Mutating an antibody Fv against a histidine kinase from Enterocloster bolteae

The starting design was a 222-residue antibody Fv, set against helices and neighbouring loops of a histidine kinase from Enterocloster bolteae. All structures and effects on binding described here were predicted by computation, and none was measured.

Target, possibly a single domain of the protein: MKRERNIKMKSTGLSLNDYIDATDGIIDTIWELRLKEEEVYVWRDRTLPSTTGQTLDLEQTLRELSEHNVYGPDQAIWNEFFCTESLRSFFASGRKHKRIEIRFIGAPYGFEWHEIYLSTCPHSGCSSDRLLLFARRIESEMRSHLVEMAAQDDYDYVTYIDANTNHLLFVNSFATSF

Starting design: VH: QVQLVQSGAEVKKPGASVKVSCKASGYTFAFYDMSWVRQAPGQGLEWMGVIDGRGRTAYAQKLQGRVTMTTDTSTSTAYMELRSLRSDDTAVYYCARGGGNGFDVWGQGTTVTVSS VL: DIQMTQSPSSLSASVGDRVTITCRASEDVNHFLSWYQQKPGKAPKLLIYAGDKLQTGVPSRFSGSGSGTDFTLTISSLQPEDFATYYCQQDYGGGTFGQGTKLEIK

A model of the two together, with the target as the first chain:
């Protein structure tokens, strides 16, 4: 399939920004990862709204978010998800998507659960160096799940396994985080 | 290099206000919270409050009503204003970036002296 | 505000000693606990964050442990440069510091 160059969105009554805006309230973050240029373009970020419309350095952005925005116990999950080897393996696998659930630091609750969803470009003409990142808060879904487990459970701690990535997630003392 | 550079020392009279600035460089300002911490002579560290990348603030209970923290993202600068100064507000005032994963970069400190 | 209680308030030890400083939070702070070193006339320096994670550039003789309400900083083999005051700090809710522990080298 051909790579498209200099493509403009055809007029169908909706622009690219119209489609992005239609996801408001559903998807908090939309990034374009430019692996060859080593850049992130921020289409939308409701968590970090001052970054919207900016181009940022890829390595610096991922590292700074890990250091400051990712809940410390979850930093290894973030770093593994975005390391060069993991991204290379993702492309080699032929998968179109991968995802993690991860805790970002959020006042006043200490942290908030987010879903990070990474997708290859759906258009066959896109360079393999382009990835789309989508993130949304899943705090209410996650709180409901953890409350149900705690209400049924004889255990002090819950271990969580992300079925899509086979990563082992530890939820230590979750019953006391409310 | 990551740096936080604070404004110079201040001498104030009781009842006045002081506004300390903290200029950030070498990192993406919006990604980090900024806290203010003070230390009176011979005393421990006292957390004053925090402002996040969205401009939301939380203040220490004992300072509520006397402190205002703001940022200017266009200049990557944080500000802390303390009003109705008292002699026991004499301290070194620090800005420090971070939250949740520790304060990994600190300003050099700004000495504020409130003399009666 | 969440109260942080450090123990001891001061400590004398010799080079090579194992030193332990404790910190108790008035409420569960999960892993939102950090340790700082401060030398006279200097800003604090982050040693440990998230209860047990070693900050980049900090010697491995420093370690942290604990979660929830009870936390410990350990220096496994005290060095002359470790003369300082040490603070714990929670930032689960606010960012309150312990009162400090002054470590004096004999």
């Amino acid at each position: 399939m051909k790579r498209e160059r200099n493509i403009k969105m055809k007029s169908t009554g909706l622009s690219l920004n119209d489609y992005i805006d239609a996801t408001d309230g559903i998807i908090d973050t939309i990034w374009e990862l430019r692996l060859k240029e080593e850049e992130v373009y921020v289409w939308r970020d409701r968590t970090l709204p001052s970054t919207t419309g900016q181009t940022l350095d890829l390595e610096q952005t991922l590292r700074e978010l890990s250091e400051h925005n990712v809940y410390g116990p979850d930093q290894a999950i973030w770093n593994e998800f975005f390391c060069t080897e993991s991204l290379r393996s993702f492309f080699a696998s032929g998968r179109k998507h991968k995802r993690i659930e991860i805790r970002f630091i959020g006042a006043p609750y200490g942290f908030e659960w987010h879903e990070i969803y990474l997708s290859t470009c759906p258009h066959s003409g896109c360079s393999s160096d382009r990835l789309l990142l989508f993130a949304r808060r899943i705090e209410s879904e996650m709180r409901s799940h953890l409350v149900e487990m705690a209400a049924q459970d004889d255990y002090d701690y819950v271990t969580y396994i992300d079925a899509n990535t086979n990563h082992l997630l530890f939820v230590n003392s979750f019953a006391t985080s409310f | 290099q990551v740096q936080l550079v604070q404004s110079g020392a201040e001498v104030k009279k009781p009842g006045a206000s002081v506004k300390v600035s903290c200029k950030a460089s070498g990192y993406t300002f919006a990604f980090y919270d900024m806290s203010w911490v003070r230390q009176a002579p011979g005393q421990g560290l006292e957390w004053m409050g925090v402002i996040d990348g969205r401009g939301r603030t939380a203040y220490a209970q004992k300072l509520q009503g006397r402190v205002t923290m703001t940022t200017d993202t266009s200049t990557s600068t944080a500000y802390m204003e303390l009003r109705s100064l008292r002699s026991d507000d004499t301290a070194v005032y620090y800005c420090a970036r971070g939250g949740g994963n520790g304060f990994d970069v600190w300003g050099q400190g700004t000495t504020v002296t409130v003399s009666s | 505000d969440i109260q942080m209680t450090q123990s001891p308030s001061s400590l004398s030890a010799s080079v090579g000693d194992r030193v332990t400083i404790t910190c108790r939070a008035s409420e569960d702070v999960n892993h939102f606990l950090s340790w700082y070193q401060q030398k006279p006339g200097k800003a604090p320096k982050l040693l440990i964050y998230a209860g047990d994670k070693l900050q980049t550039g900090v010697p491995s003789r420093f370690s942290g442990s604990g979660s929830g309400t009870d936390f410990t900083l350990t220096i496994s083999s005290l060095q002359p440069e470790d003369f300082a005051t040490y603070y714990c700090q929670q930032d689960y809710g606010g960012g309150t510091f312990g009162q400090g522990t002054k470590l004096e080298i004999k």

Numbering is sequential along each chain. Binder residues are marked VH or VL, and unmarked residues belong to the target.

VH Phe31 lay among Leu48, Thr51, Thr61, Glu64 and Leu65, with VH Tyr32 against Glu64 and His68. VH Thr28 hydrogen-bonded to Glu64, and VH Arg54 rested on Pro49. In CDR-H3, VH Asn101 hydrogen-bonded to the backbone of Glu67, Val70 and Gly72, while VH Asp104 bonded to His68 and sat near the like-charged Glu67. VL His31, VL Phe32, VL Tyr49 and VL Lys53 lined the stretch from Tyr71 to Gln75, and VL Tyr92 covered Tyr109 and Gly110.

The first mutant had phenylalanine in place of VH Arg54 in CDR-H2 and serine in place of the framework residue VL Tyr49. It was predicted to destabilize the complex severely and could not be placed reliably on the target. Serine was probably too short to reproduce the tyrosine's hydrogen bond and packing with Gln75, though losing the arginine at Pro49 may also have mattered.

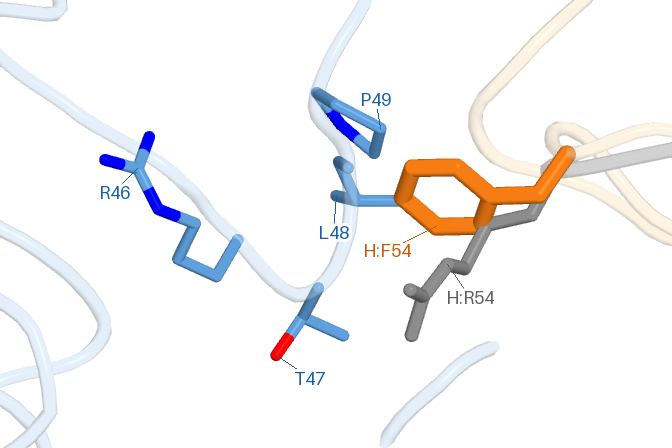
Phenylalanine in place of VH Arg54, overlaid on the earlier pose near Thr47 and Pro49, with the old side chain gray, the new one orange and target residues blue. In every panel, a dashed line is a polar contact in that particular model; the text follows the consensus of the predictions, so the two can differ.

Next came serine in place of VH Asp33 in CDR-H1 and asparagine in place of VH Asp104. The pair was predicted to stabilize the complex, and this mutant became the current lead. VH Asp33 had made no steady contact, whereas the serine hydrogen-bonded to His68 through both backbone and side chain. VH Asn104 traded the bond to His68 for one to Glu67, and VH Tyr32 also settled against Glu67. Removing negative charge beside an acidic helix plausibly helped, although neither mutation was tested alone.

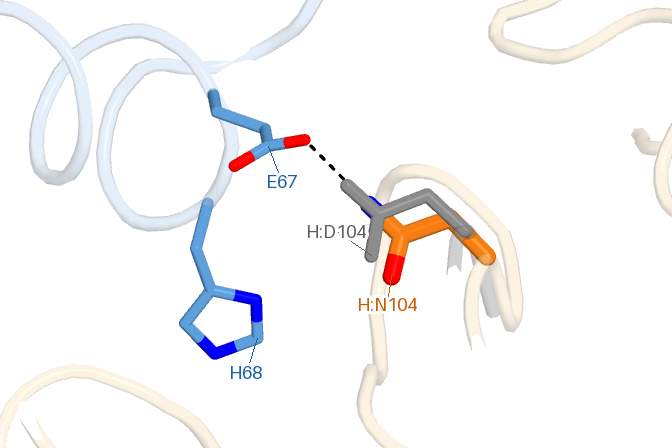
Asparagine in place of VH Asp104, with Glu67 and His68.

Tyrosine in place of VH Phe31, with glutamate in place of VL Gly94 in CDR-L3, was predicted to destabilize the complex greatly. No dependable pose emerged. The phenylalanine had occupied a largely nonpolar patch around Leu48, Leu56 and Leu65, where a hydroxyl might be costly to bury. The glycine had only grazed Pro108, but a charged side chain there might also have fitted poorly.

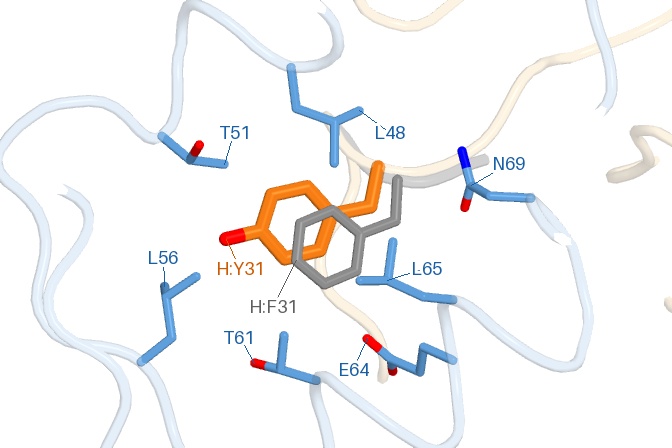
Tyrosine in place of VH Phe31, overlaid on the earlier pose among Leu48, Leu56, Glu64 and Leu65.

Another mutant combined leucine in place of VH Ser33, threonine in place of VL Tyr49 and histidine in place of VL Tyr92. The prediction was a much less stable complex, with the Fv's position uncertain. The original residues had hydrogen-bonded to His68, Gln75 and the Gly110 backbone, respectively. Leucine has no hydroxyl to offer His68, and threonine has less reach than tyrosine, so several contacts may have suffered together.

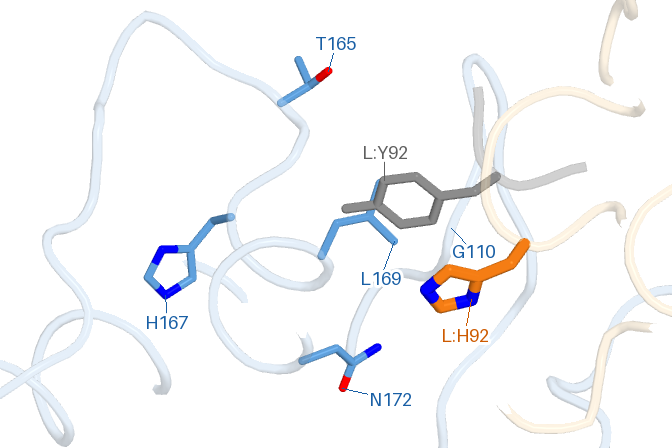
Histidine in place of VL Tyr92, with Gly110, Thr165, His167 and Leu169.

Isoleucine in place of VH Arg56 in CDR-H2 and lysine in place of VH Asn104 were together predicted to destabilize the complex. The arginine's faint contact with Ala107 disappeared, while the lysine formed a salt bridge with Glu67 where asparagine had made a hydrogen bond. These contacts did not explain the loss, and an attractive charge pair evidently did not guarantee a better design.

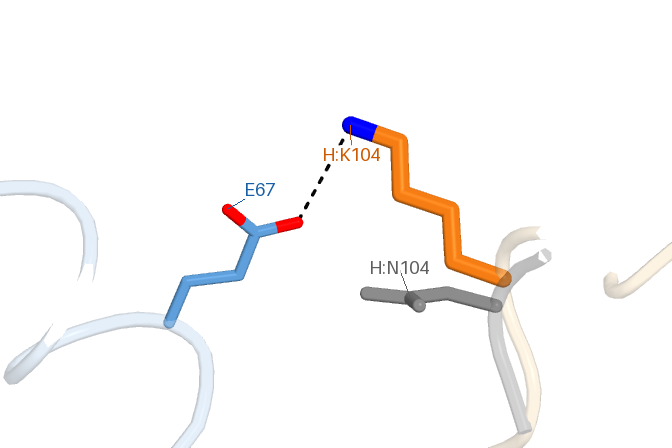
Lysine in place of VH Asn104, with Glu67.

With aspartate in place of VH Asn101 and leucine in place of VL Ala50 in CDR-L2, the complex was predicted to be strongly destabilized, and its arrangement was unresolved. Asparagine can donate hydrogen bonds to backbone carbonyls, which aspartate cannot, and the new charge would have lain near Glu67. The alanine had fitted against Gly72, possibly leaving no room for leucine. Either mutation could have been responsible.

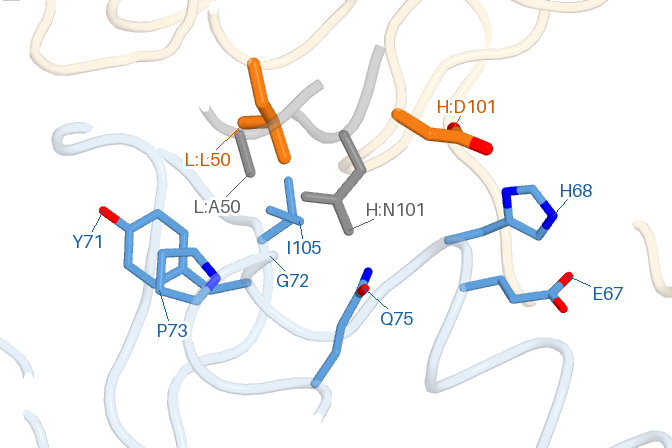
Aspartate in place of VH Asn101 and leucine in place of VL Ala50, with Glu67, Tyr71 and Gly72.

The next mutant carried tyrosine in place of VH Arg54, leucine in place of VL Phe32 in CDR-L1 and aspartate in place of VL Gly93 in CDR-L3. It was predicted to destabilize the complex. The tyrosine kept Thr47 but exchanged Pro49 for Ala107. The leucine held Tyr71 and Gly110 but lost Phe111, and VL His31 stopped packing against Tyr71. A new contact between the aspartate and Tyr109 apparently did not make up for these losses.

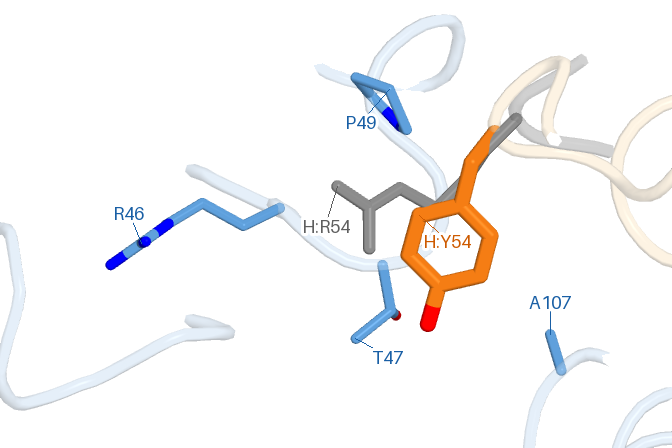
Tyrosine in place of VH Arg54, with Thr47, Pro49 and Ala107.

Valine in place of VH Ala30, alanine in place of VL His31 and glycine in place of VL Asp91 followed. They were predicted to stabilize the complex and were carried forward in the current lead. The valine, in CDR-H1, brushed Thr51 as well as Leu48 and Ser50. VL Ala31 lost the histidine's side-chain hydrogen bond to Tyr71 but kept the backbone bond and the packing against Tyr71 and Pro73. Neither residue at VL position 91 touched the target steadily. The contacts did not account for the gain, though shedding another acidic residue may have contributed.

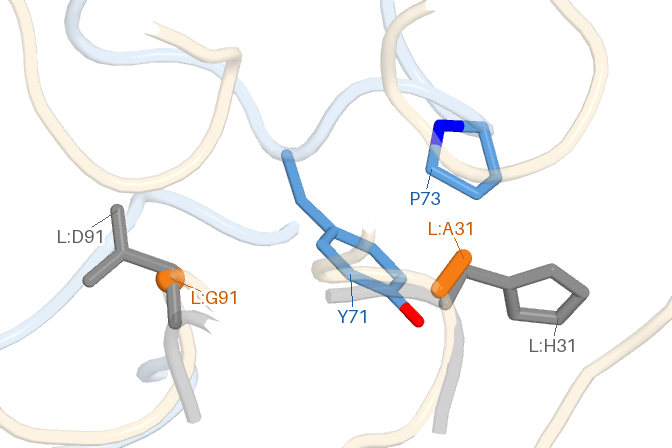
Alanine in place of VL His31 and glycine in place of VL Asp91, with Tyr71 and Pro73.

The current lead then received tyrosine in place of VH Arg54, tryptophan in place of VL Phe32 and lysine in place of VL Ala50. A large destabilization was predicted, with no trustworthy placement. The arginine had bonded to the Arg46 backbone, the phenylalanine had nestled among Tyr71, Ile105, Gly110 and Phe111, and the alanine had met Gly72. The larger VL side chains may have crowded this surface.

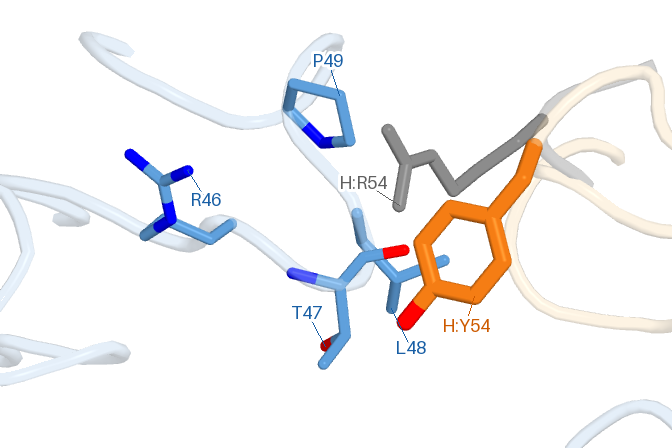
Tyrosine in place of VH Arg54, overlaid on the earlier pose beside Arg46, Thr47 and Pro49.

Arginine in place of VH Phe31 was paired with aspartate in place of VH Gly100 in CDR-H3. This was predicted to destabilize the complex sharply, and the new contacts could not be assigned. The phenylalanine had lain among leucines and the glycine had skimmed Ile105, so both mutations probably brought charge against nonpolar surface.

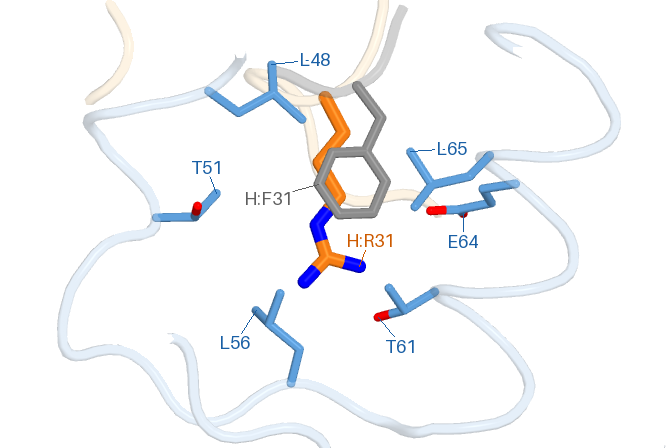
Arginine in place of VH Phe31, overlaid on the earlier pose among Leu48, Leu56 and Leu65.

Leucine in place of VH Phe31 and glutamate in place of VL Asn30 in CDR-L1 left predicted stability about the same, and the current lead was kept. The leucine retained Leu48 and Glu64 but no longer reached Leu56, Thr61 or Leu65. The glutamate lay against Phe111, which the asparagine had only grazed. A smaller hydrophobic residue thus seemed tolerable at VH position 31, unless the glutamate was masking a loss.

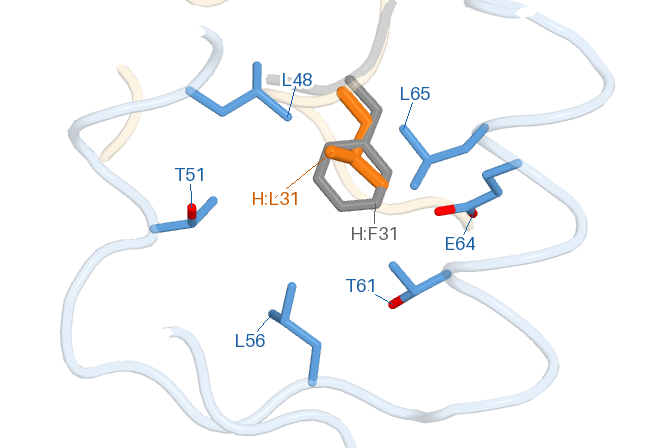
Leucine in place of VH Phe31, with Leu48, Leu56, Glu64 and Leu65.

A mutant with histidine in place of VH Tyr32, tryptophan in place of VH Arg54 and leucine in place of VL Phe32 was predicted to destabilize the complex heavily. The histidine bonded to Glu64 but gave up Glu67, and the leucine lost Gly110 and Phe111. VL Ala31 also let go of Tyr71, and VH Thr28 of Gln60. The tryptophan bonded to the backbone of Arg46 and Thr47, and VL Asn30 picked up Tyr71 and Phe111, but the losses seem to have outweighed such gains.

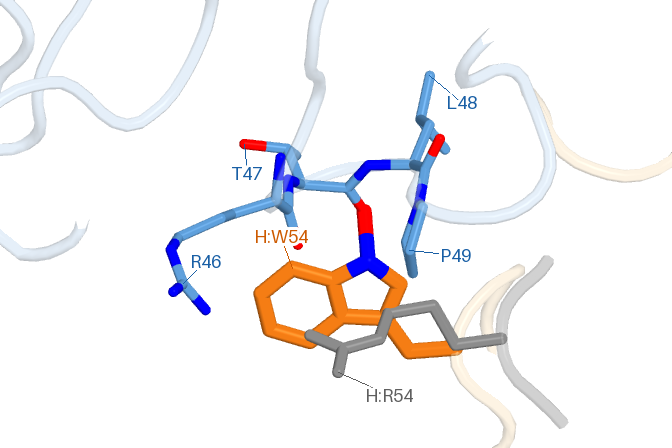
Tryptophan in place of VH Arg54, with Arg46, Thr47 and Pro49.

Arginine in place of VL Tyr49 and valine in place of VL Gly94 made little difference to predicted stability and were not kept. The arginine preserved the hydrogen bond to Gln75 without the tyrosine's packing, suggesting that a long polar side chain could serve here. The valine, like the glycine, found no steady partner, while VL Asn30 gained contact with Tyr71.

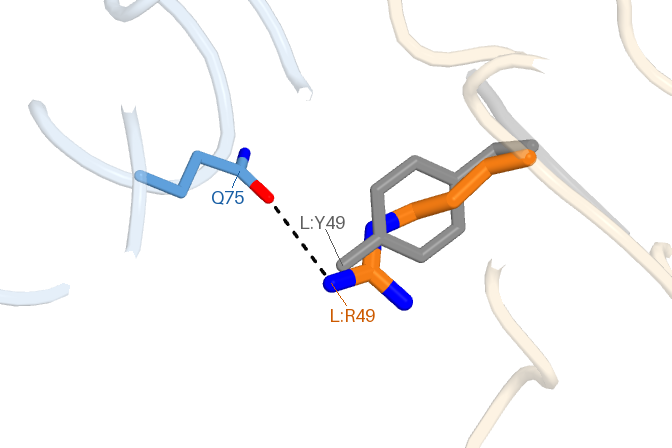
Arginine in place of VL Tyr49, with Gln75.

Then came valine in place of VH Tyr32, glutamate in place of VL Tyr49 and serine in place of VL Gly93. The complex was predicted to be far less stable. The valine touched only His68, losing Glu64 and Glu67, and neighbouring CDR-H1 contacts with Gln60, Glu64 and His68 fell away, although others formed, including a bond from VH Arg97 to His68. The glutamate still bonded to Gln75, and the serine stayed at the edge of Tyr109. A loosened hold on the helix was a plausible cause, as was the added negative charge.

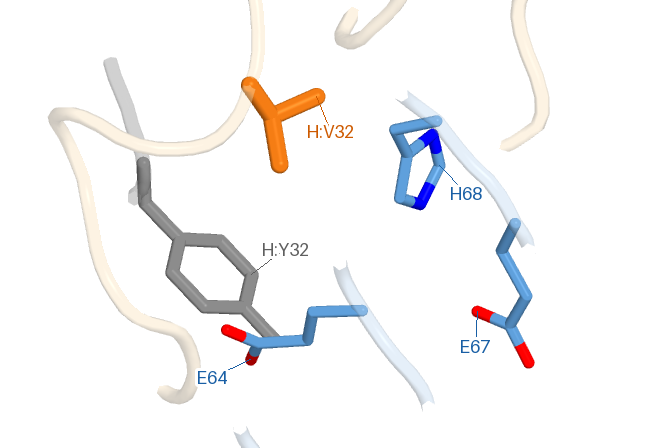
Valine in place of VH Tyr32, with Glu64, Glu67 and His68.

Tyrosine in place of VH Arg97 in CDR-H3, together with phenylalanine in place of VL Ala31, was predicted to destabilize the complex severely, leaving the pose in doubt. Tyrosine could not have kept the arginine's salt bridge with Glu67. Phenylalanine may also have fitted badly beside Tyr71 and Pro73, although histidine had been accommodated there earlier.

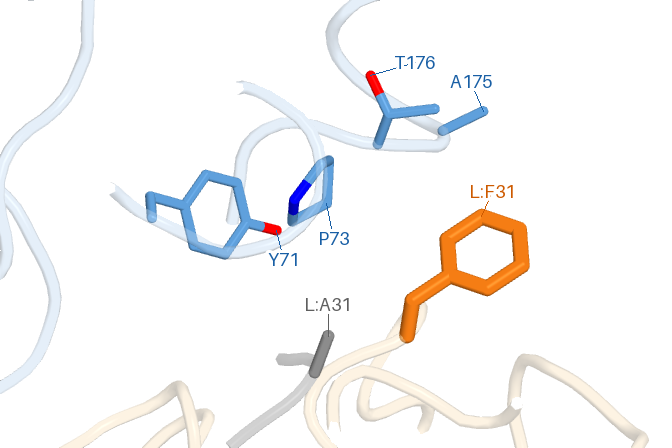
Phenylalanine in place of VL Ala31, with Tyr71, Pro73, Ala175 and Thr176.

Isoleucine in place of VL Asn30 and valine in place of VL Gly93 were predicted to be roughly neutral, so the current lead stood. The isoleucine lay against Phe111 and Asn166, and the valine against Tyr109, where the original residues had made only glancing contacts. Extra nonpolar contact at this rim appeared to add little.

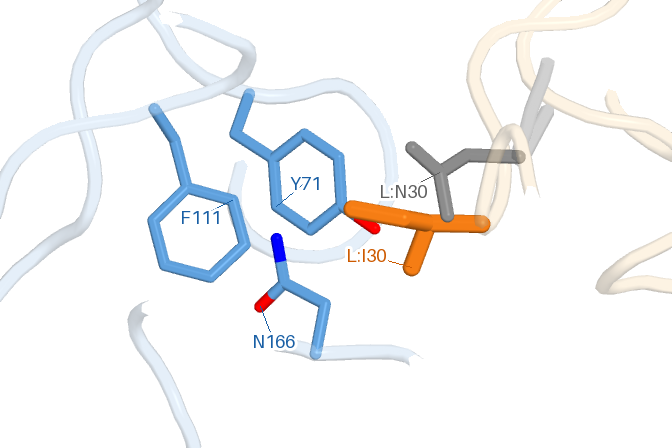
Isoleucine in place of VL Asn30, with Tyr71, Phe111 and Asn166.

The best design overall was the eighth mutant, predicted to form a far more stable complex than the starting design, with a confidently modelled interface. It carried valine in place of VH Ala30, serine in place of VH Asp33, asparagine in place of VH Asp104, alanine in place of VL His31 and glycine in place of VL Asp91.

Final design: VH: QVQLVQSGAEVKKPGASVKVSCKASGYTFVFYSMSWVRQAPGQGLEWMGVIDGRGRTAYAQKLQGRVTMTTDTSTSTAYMELRSLRSDDTAVYYCARGGGNGFNVWGQGTTVTVSS VL: DIQMTQSPSSLSASVGDRVTITCRASEDVNAFLSWYQQKPGKAPKLLIYAGDKLQTGVPSRFSGSGSGTDFTLTISSLQPEDFATYYCQQGYGGGTFGQGTKLEIK

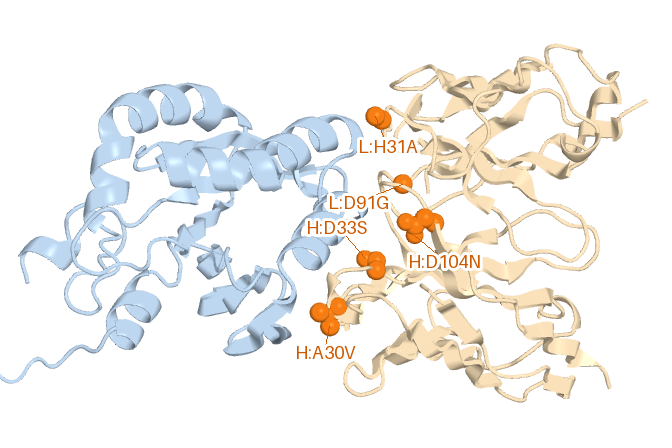
The whole final complex, with the target pale blue, the binder pale orange and side chains that differ from the start as orange spheres.

The predictions favored a hydrophobic residue at VH position 31, phenylalanine or perhaps leucine, for the patch around Leu48 and Leu65, and tyrosine at VH position 32 to span Glu64, Glu67 and His68. Around that acidic helix they favored neutral hydrogen-bonding residues, namely VH Thr28, VH Ser33, VH Asn101 and VH Asn104, with VH Arg97 supplying a salt bridge. VH Arg54 held the loop from Arg46 to Pro49, and every mutant that replaced it fared worse. On the other chain, the preferred arrangement had aromatic VL Phe32 and VL Tyr92 against the loop around Gly110, small residues at VL positions 31 and 50, and a long hydrogen-bond donor at VL position 49 for Gln75.

The predictions argued against acidic residues near Glu67, polar or charged groups at VH position 31, smaller replacements for VH Tyr32 or VL Phe32, and added bulk facing Tyr71 to Pro73. Because every mutant combined mutations, these preferences for individual positions remain inferences.